# Substitutions in a minibinder against a human palladin Ig-like domain

Target, an Ig-like C2-type domain of human palladin: PRFIQKLRSQEVAEGSRVYLECRVTGNPTPRVRWFCEGKELHNTPDIQIHCEGGDLHTLIIAEAFEDDTGRYTCLATNPSGSDTTSAEVF

Starting minibinder, 74 residues: GEFENLSEIEQRRLAKKSRRLVHQGEPPLYREDYKNYTIYRYSFPDRGYIIYVEAVVDKKTGEILELEVRAVPQ

In silico complex, binder last:
């Protein structure tokens, strides 16, 4: 797989929204996993993870605090291999 | 308690952090299963306090039914 749109670092005011997006291509369609500071994140009410159109992957935190700062990584894998993209939220 | 004396923003931050422990499957200090719900307990240090969390979670849906957060200076 290959990321054709990488994550971009962002500065987030306390209480505001974090919105991370990236686009990845690959055949077969890659599966993605999200991490913050090396810890895997799951789709939940407070960390919403979505895939649209098979290639657009998003992670949303509606109300972010200092606790949400750190290095976020999206890992894409398929049988052919893997690729990653990372960005800082500060 | 001390939690209620924290600012409204701090209360929201700690409540969110506490819910994340449950939602992300963090290993609890204590787990007790009942017929329809599970009780989880956590603690963690935060900005000069020890935070204690108790969450009552619906077994069927995984939804947090009740969340209690206490802050103890330390």
């Amino acid at each position: 797989p290959r990321f054709i749109q990488k994550l971009r670092s962002q500065e987030v005011a306390e209480g505001s929204r974090v919105y991370l997006e990236c686009r990845v291509t690959g055949n077969p369609t890659p599966r993605v996993r999200w991490f913050c500071e090396g810890k895997e994140l799951h789709n939940t009410p407070d960390i919403q993870i979505h895939c649209e159109g098979g290639d657009l992957h998003t992670l949303i935190i509606a109300e972010a605090f200092e606790d949400d700062t750190g290095r976020y990584t999206c890992l894409a894998t398929n049988p052919s291999g893997s690729d990653t993209t990372s960005a800082e939220v500060f | 308690g001390e939690f209620e004396n924290l600012s409204e923003i701090e209360q929201r931050r700690l409540a969110k952090k506490s819910r994340r422990l449950v939602h992300q499957g963090e290993p609890p200090l204590y787990r007790e299963d009942y017929k329809n719900y599970t009780i989880y307990r956590y603690s963690f240090p935060d900005r000069g306090y020890i935070i204690y969390v108790e969450a009552v979670v619906d077994k069927k849906t995984g939804e947090i039914l009740e969340l209690e957060v206490r802050a103890v200076p330390q």

The site lay mostly in target loops and had an acidic side (Glu63, Glu66, Asp67 and Asp68, around Phe65) and a mixed polar and nonpolar side (Lys39 to Ile47). The binder's first helix met the former with Arg12, Arg13, Lys16, Lys17 and Arg20, and the latter with His23 and Gln24.

All structures and outcomes here are model predictions, untested by experiment. Each mutant was made from and compared with the reference, the best design so far, initially the starting minibinder.

## Glutamine 24 to lysine, glutamate 26 to aspartate

This pair was expected to reduce affinity and was not kept. Binder Gln24 had hydrogen-bonded to the target's Thr44 and His42 backbone, and binder Glu26 had formed a salt bridge with target Lys39. Neither replacement held a steady contact, and the binder shifted. Lysine may have been unwelcome near target Lys39, and aspartate too short to reach it.

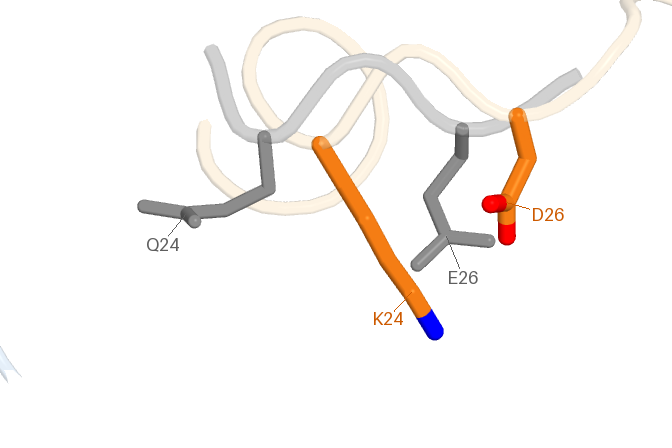
Glutamine 24 to lysine and glutamate 26 to aspartate, with the old binder laid onto the new pose (old side chains gray, new orange; target residues, otherwise blue, are too distant to appear). Dashes in these pictures mark polar contacts in a single prediction; the text counts only contacts that most of the models share.

## Arginine 13 to methionine, aspartate 46 to glutamate, arginine 47 to isoleucine

Predicted affinity fell sharply, and the mutant could not be placed reliably on the target. Binder Arg13 had lain against target Phe65 and paired with Asp67, while binder Arg47 had paired with target Glu66. Both positive charges were removed, probably a poor match for this acidic surface, and binder position 46, previously close to target Asp67, stayed negative.

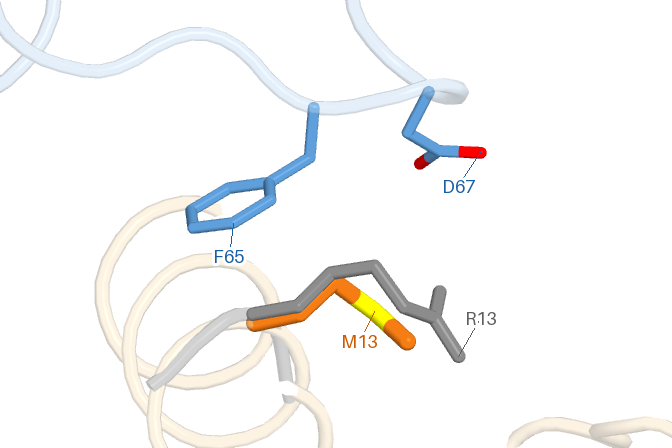
Arginine 13 to methionine, with target Phe65 and Asp67.

## Arginine 12 to tyrosine, arginine 13 to tyrosine, glutamine 24 to phenylalanine

These substitutions were expected to reduce affinity greatly. No dependable complex emerged, so the new contacts were unknown. Tyrosines could not reproduce the arginines' salt bridges to target Glu63 and Asp67, nor phenylalanine the glutamine's hydrogen bonds, but the loss could not be assigned to any one change.

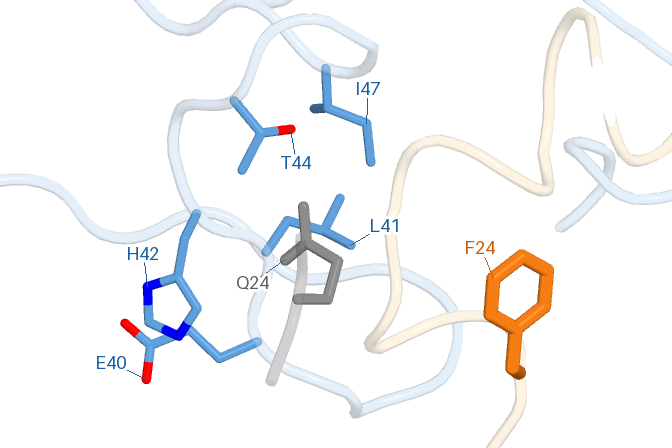
Glutamine 24 to phenylalanine, overlaid on the reference pose, with target Glu40, Leu41, His42, Thr44 and Ile47.

## Arginine 12 to valine, glutamate 26 to aspartate

A large reduction in affinity was expected, and the binding geometry was uncertain. Valine removed the charge that had paired with target Glu63, and aspartate shortened the partner of target Lys39, possibly loosening both ends of the interface.

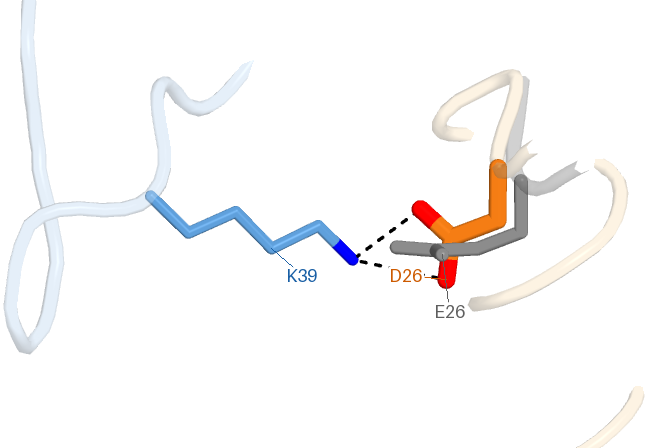
Glutamate 26 to aspartate, with target Lys39.

## Lysine 16 to glutamate, lysine 17 to glutamate, glutamine 24 to arginine

This combination was also expected to reduce affinity greatly, and it gave no trustworthy pose. Binder Lys16 had touched target Phe65 and bridged to Asp68, and binder Lys17 had bridged to target Asp67. Reversing both charges plausibly turned attraction into repulsion; the arginine's share was unknown.

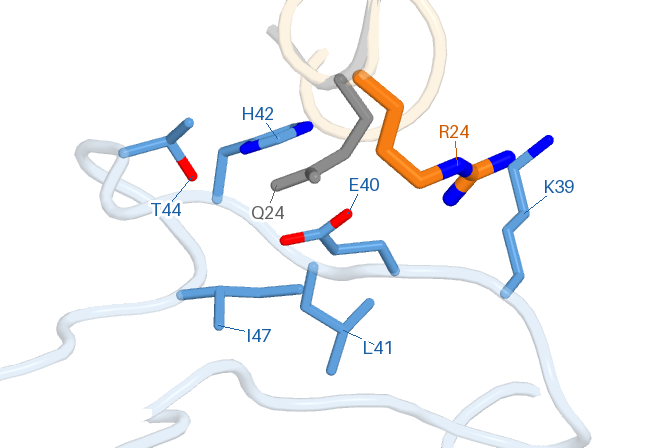
Glutamine 24 to arginine, overlaid on the reference pose, with target Lys39 to His42, Thr44 and Ile47.

## Isoleucine 9 to methionine, glutamate 26 to tryptophan, aspartate 46 to asparagine

Expected affinity dropped steeply, with no clear placement of the binder. Its Ile9 had only grazed target Glu14 and Phe65. Asparagine removed a negative charge near target Asp67, but any benefit may have been outweighed by tryptophan's bulk and its inability to form the salt bridge to target Lys39.

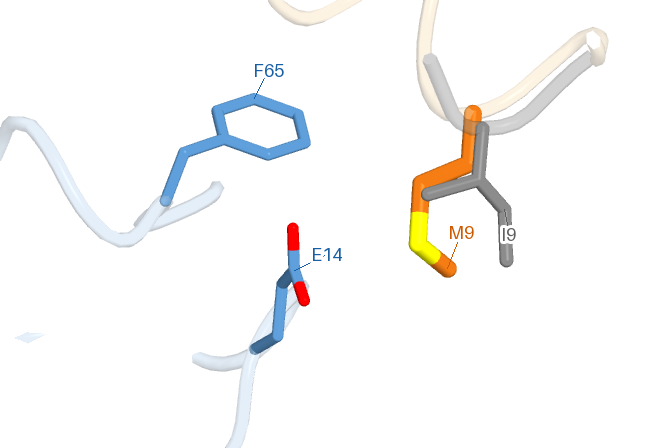
Isoleucine 9 to methionine, with target Glu14 and Phe65.

## Glutamine 24 to phenylalanine, arginine 47 to lysine

Together these were expected to enhance affinity, and the mutant became the reference. In place of glutamine's hydrogen bonds, binder Phe24 packed against target Lys39, Leu41, His42, Thr44 and Ile47. Binder Lys47 preserved the salt bridge to target Glu66. Elsewhere, binder Ile9 settled against target Glu14, while binder Lys17 and His23 lost polar links to target Asp67 and Asp46, respectively. Covering nonpolar surface with the ring seemed the likeliest benefit, although neither substitution was made alone.

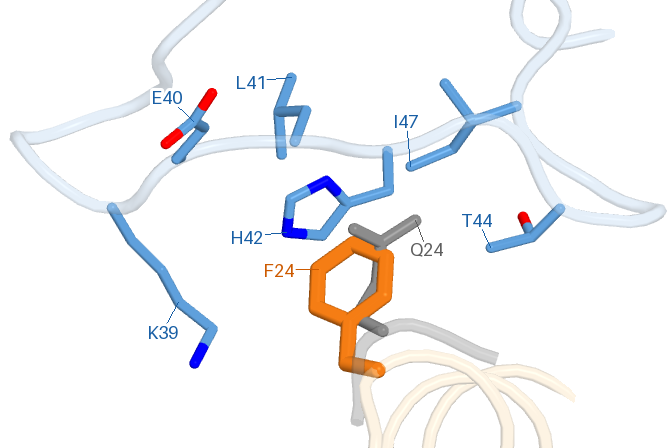
Glutamine 24 to phenylalanine, with target Lys39 to His42, Thr44 and Ile47.

## Leucine 14 to alanine, lysine 35 to glutamate

Against the new reference, this pair was expected to reduce affinity greatly, and the complex was poorly defined. Neither original residue had steadily touched the target, so contacts did not explain the result. Weaker internal packing or a more negative binder might have contributed.

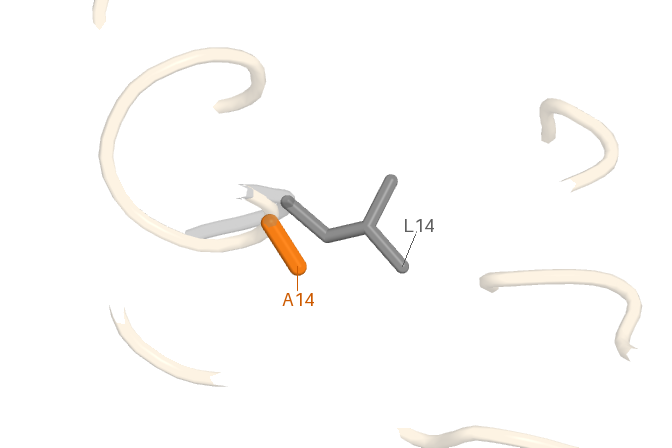
Leucine 14 to alanine, with no target residue near enough to draw.

## Arginine 13 to glutamate, phenylalanine 24 to valine

Much weaker binding was predicted, without a reliable pose. Binder Arg13 had rested on target Phe65, Glu66 and Asp67, where glutamate would probably be repelled. Valine was presumably too small to cover the patch beneath the phenylalanine ring.

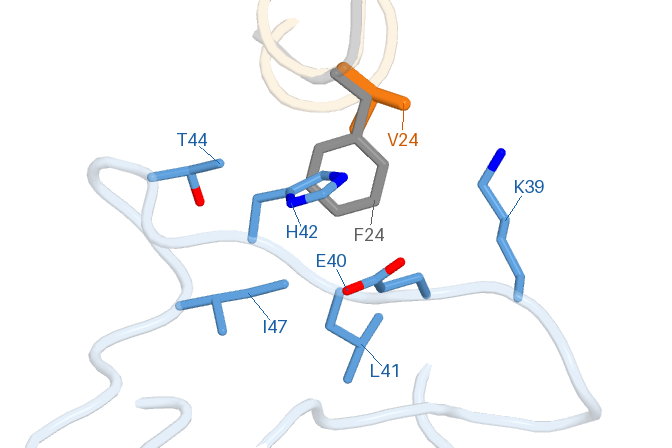
Phenylalanine 24 to valine, overlaid on the reference pose, with target Lys39 to His42, Thr44 and Ile47.

## Arginine 13 to glutamine, phenylalanine 24 to proline

The expected effect was again a large reduction in affinity, and the binder's position was unresolved. Neutral glutamine could not form a salt bridge with target Asp67. Proline removed the aromatic ring and, lacking a backbone amide hydrogen, may have disturbed the helix.

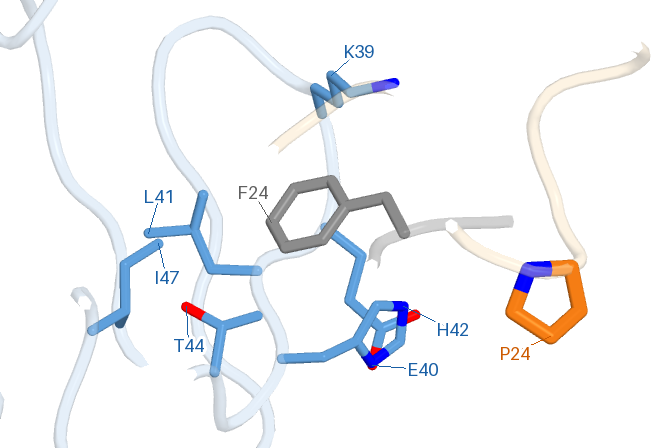
Phenylalanine 24 to proline, overlaid on the reference pose, with target Lys39 to His42, Thr44 and Ile47.

## Arginine 13 to valine, phenylalanine 24 to isoleucine, lysine 47 to arginine

These changes were expected to reduce affinity severely and yielded no credible complex. Binder Arg47 had already paired with target Glu66 in the starting design, making it the less likely cause. Valine and isoleucine, both branched near the backbone, probably lacked arginine's reach and phenylalanine's flat packing face.

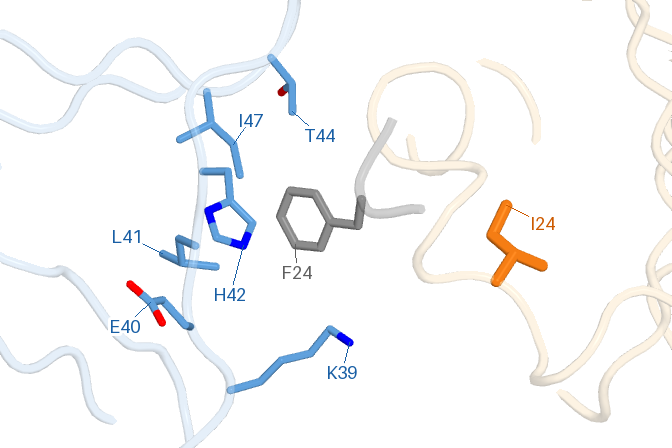
Phenylalanine 24 to isoleucine, overlaid on the reference pose, with target Lys39 to His42, Thr44 and Ile47.

## Arginine 13 to isoleucine, histidine 23 to tryptophan, phenylalanine 24 to tyrosine

Predicted affinity was far below that of the reference, and the new contacts could not be established. Binder His23 had lain on target Thr44 and Pro45. Enlarging both it and its neighbour may have crowded that loop, while isoleucine removed a positive charge facing the acidic side.

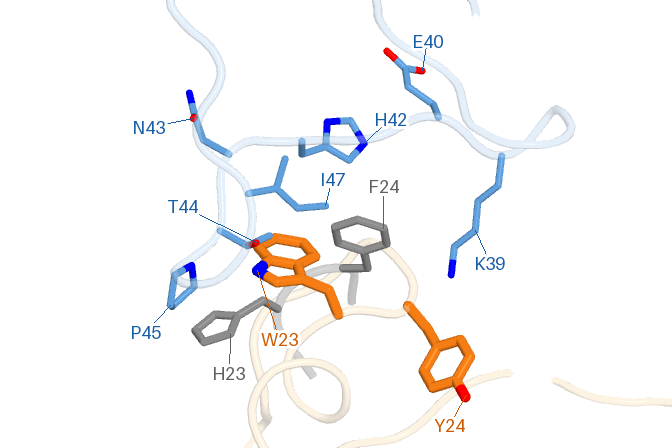
Histidine 23 to tryptophan and phenylalanine 24 to tyrosine, with target residues including His42, Thr44, Pro45 and Ile47.

## Arginine 12 to lysine, arginine 13 to lysine

Although they preserved charge, these substitutions were expected to reduce affinity greatly, and no pose was convincing. Both arginines had contacted target Phe65 while bridging to Glu63 and Asp67, respectively. Charge alone was apparently insufficient: arginine's length or broad guanidinium group may have mattered at one or both positions.

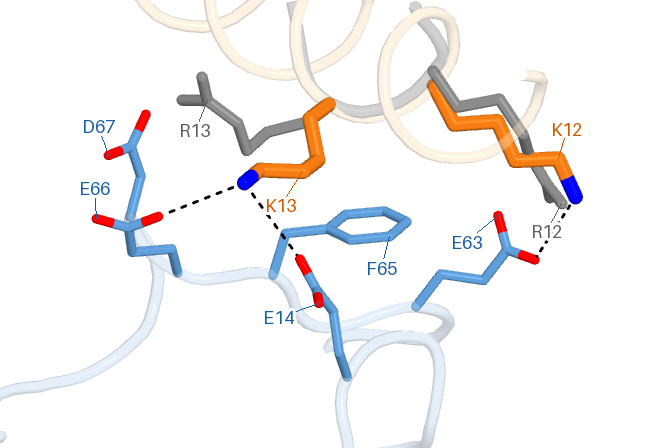
Arginines 12 and 13 to lysine, with target Glu14, Glu63 and Phe65 to Asp67.

## Arginine 13 to lysine, phenylalanine 24 to asparagine

A large loss of affinity was expected. Binder Lys13 still touched target Phe65 and Glu66, but its salt bridge went to Glu66 instead of Asp67. Binder Asn24 reached only target Lys39, and binder Arg20 lost contact with target Asp46 and Ile47. Reduced packing around target Leu41 and Ile47 was a plausible cause.

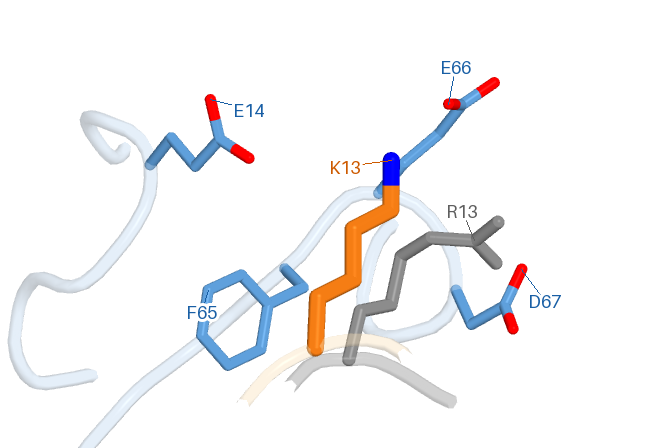
Arginine 13 to lysine, with target Glu14 and Phe65 to Asp67.

## Serine 7 to proline, histidine 23 to tyrosine

This pair was expected to enhance affinity and joined Phe24 and Lys47 in the reference. Binder Tyr23 lay on target Thr44 and Pro45, as histidine had, and binder loop position 7 still made no steady contact. Binder Lys17 regained its salt bridge to target Asp67, and binder Arg19 replaced Arg20 as the partner of target Asp46. Tyrosine may have fitted the target's proline better, or the new proline may have stiffened the binder's loop.

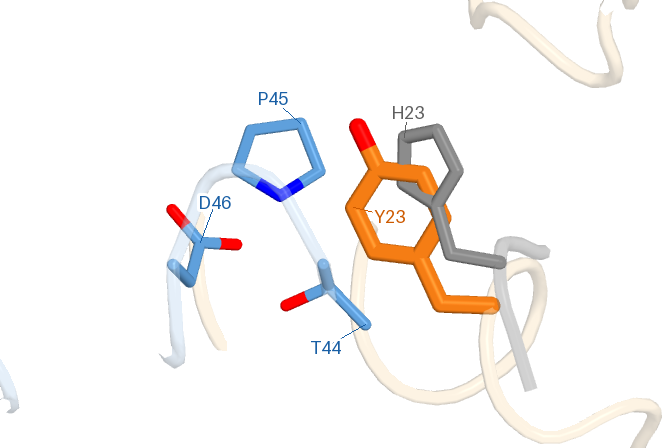
Histidine 23 to tyrosine, with target Thr44, Pro45 and Asp46.

## Arginine 13 to asparagine, tyrosine 23 to glutamine

Expected affinity fell heavily, leaving the binding mode undefined. In the reference, binder Arg13 had bridged to target Glu66 and Asp67 and touched Phe65. Short, neutral asparagine was unlikely to replace it, and glutamine offered no ring to target Thr44 and Pro45.

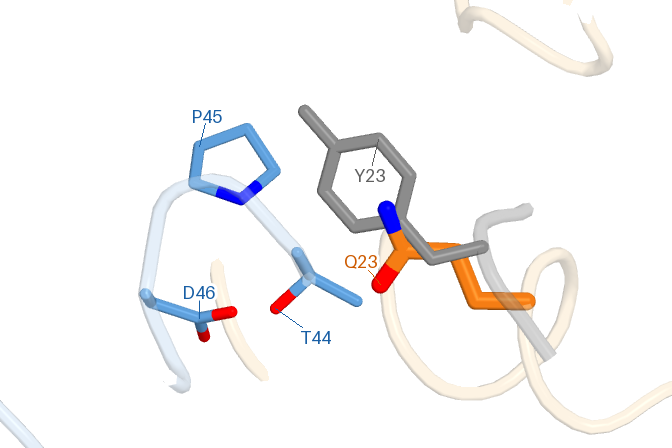
Tyrosine 23 to glutamine, with target Thr44, Pro45 and Asp46.

## Alanine 15 to glutamate, serine 18 to alanine, isoleucine 50 to asparagine

These substitutions were expected to reduce affinity and were dropped. None of the positions steadily contacted the target before or after. Target Asp46 switched from binder Arg19 to Lys16 and Arg20, and binder Lys17 lost its bridge to target Asp67. The added negative charge may have perturbed the basic helix, but the contacts gave no clear explanation.

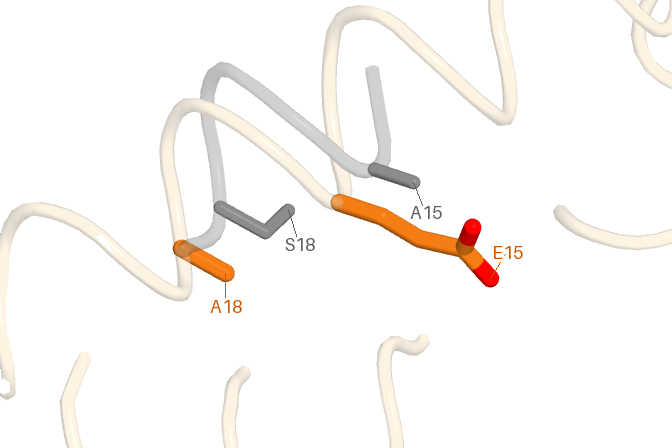
Alanine 15 to glutamate and serine 18 to alanine, with no target residue near enough to draw.

## Arginine 20 to threonine, isoleucine 50 to asparagine, valine 56 to isoleucine

Enhanced affinity was expected, and all three substitutions were kept. Binder Arg20 had bridged to target Asp68, whereas Thr20 made no lasting contact, nor did strand positions 50 and 56 in either form. Binder Lys17 gained packing against target Asp67, while binder Arg13 lost its bridges to target Glu66 and Asp67. These changes, mostly losses, did not explain the gain.

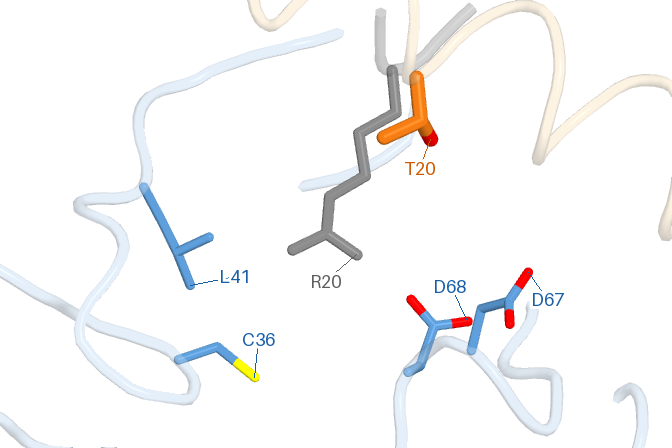
Arginine 20 to threonine, with target Cys36, Leu41, Asp67 and Asp68.

## The final design and the target's preferences

This last mutant was the best overall, with predicted affinity far above that of the starting design. Its new residues were Pro7, Thr20, Tyr23, Phe24, Lys47, Asn50 and Ile56.

Final sequence: GEFENLPEIEQRRLAKKSRTLVYFGEPPLYREDYKNYTIYRYSFPDKGYNIYVEAIVDKKTGEILELEVRAVPQ

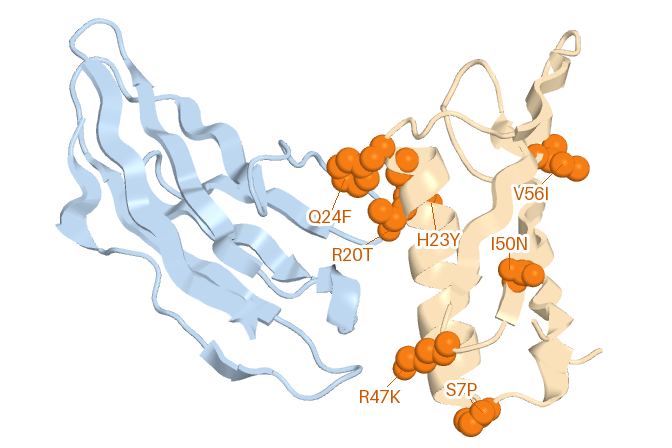
The final complex, with the target pale blue, the binder pale orange and side chains that differ from the start as orange spheres.

The predictions favored a helix presenting long, positive side chains to the target's acidic loops. Binder Arg12, Lys16, Lys17 and Arg19 paired with target Glu63, Asp68, Asp67 and Asp46, respectively. Binder Arg13 and Lys16 covered target Phe65, and binder Ile9 rested on target Glu14. Toward the helix's end, aromatic rings were favored: binder Tyr23 on target Thr44 and Pro45, and binder Phe24 across the target patch around Leu41 and Ile47. Just beyond, binder Glu26 supplied an acid long enough to reach target Lys39.

The predictions disfavored acidic residues on the helix's basic face, non-aromatic replacements for binder Phe24, and replacement of binder Glu26. Every mutant lacking Arg13 fared far worse, even with lysine there, although that arginine's salt bridges were absent from the final model. Because substitutions always came in groups, these preferences for individual positions remained inferences.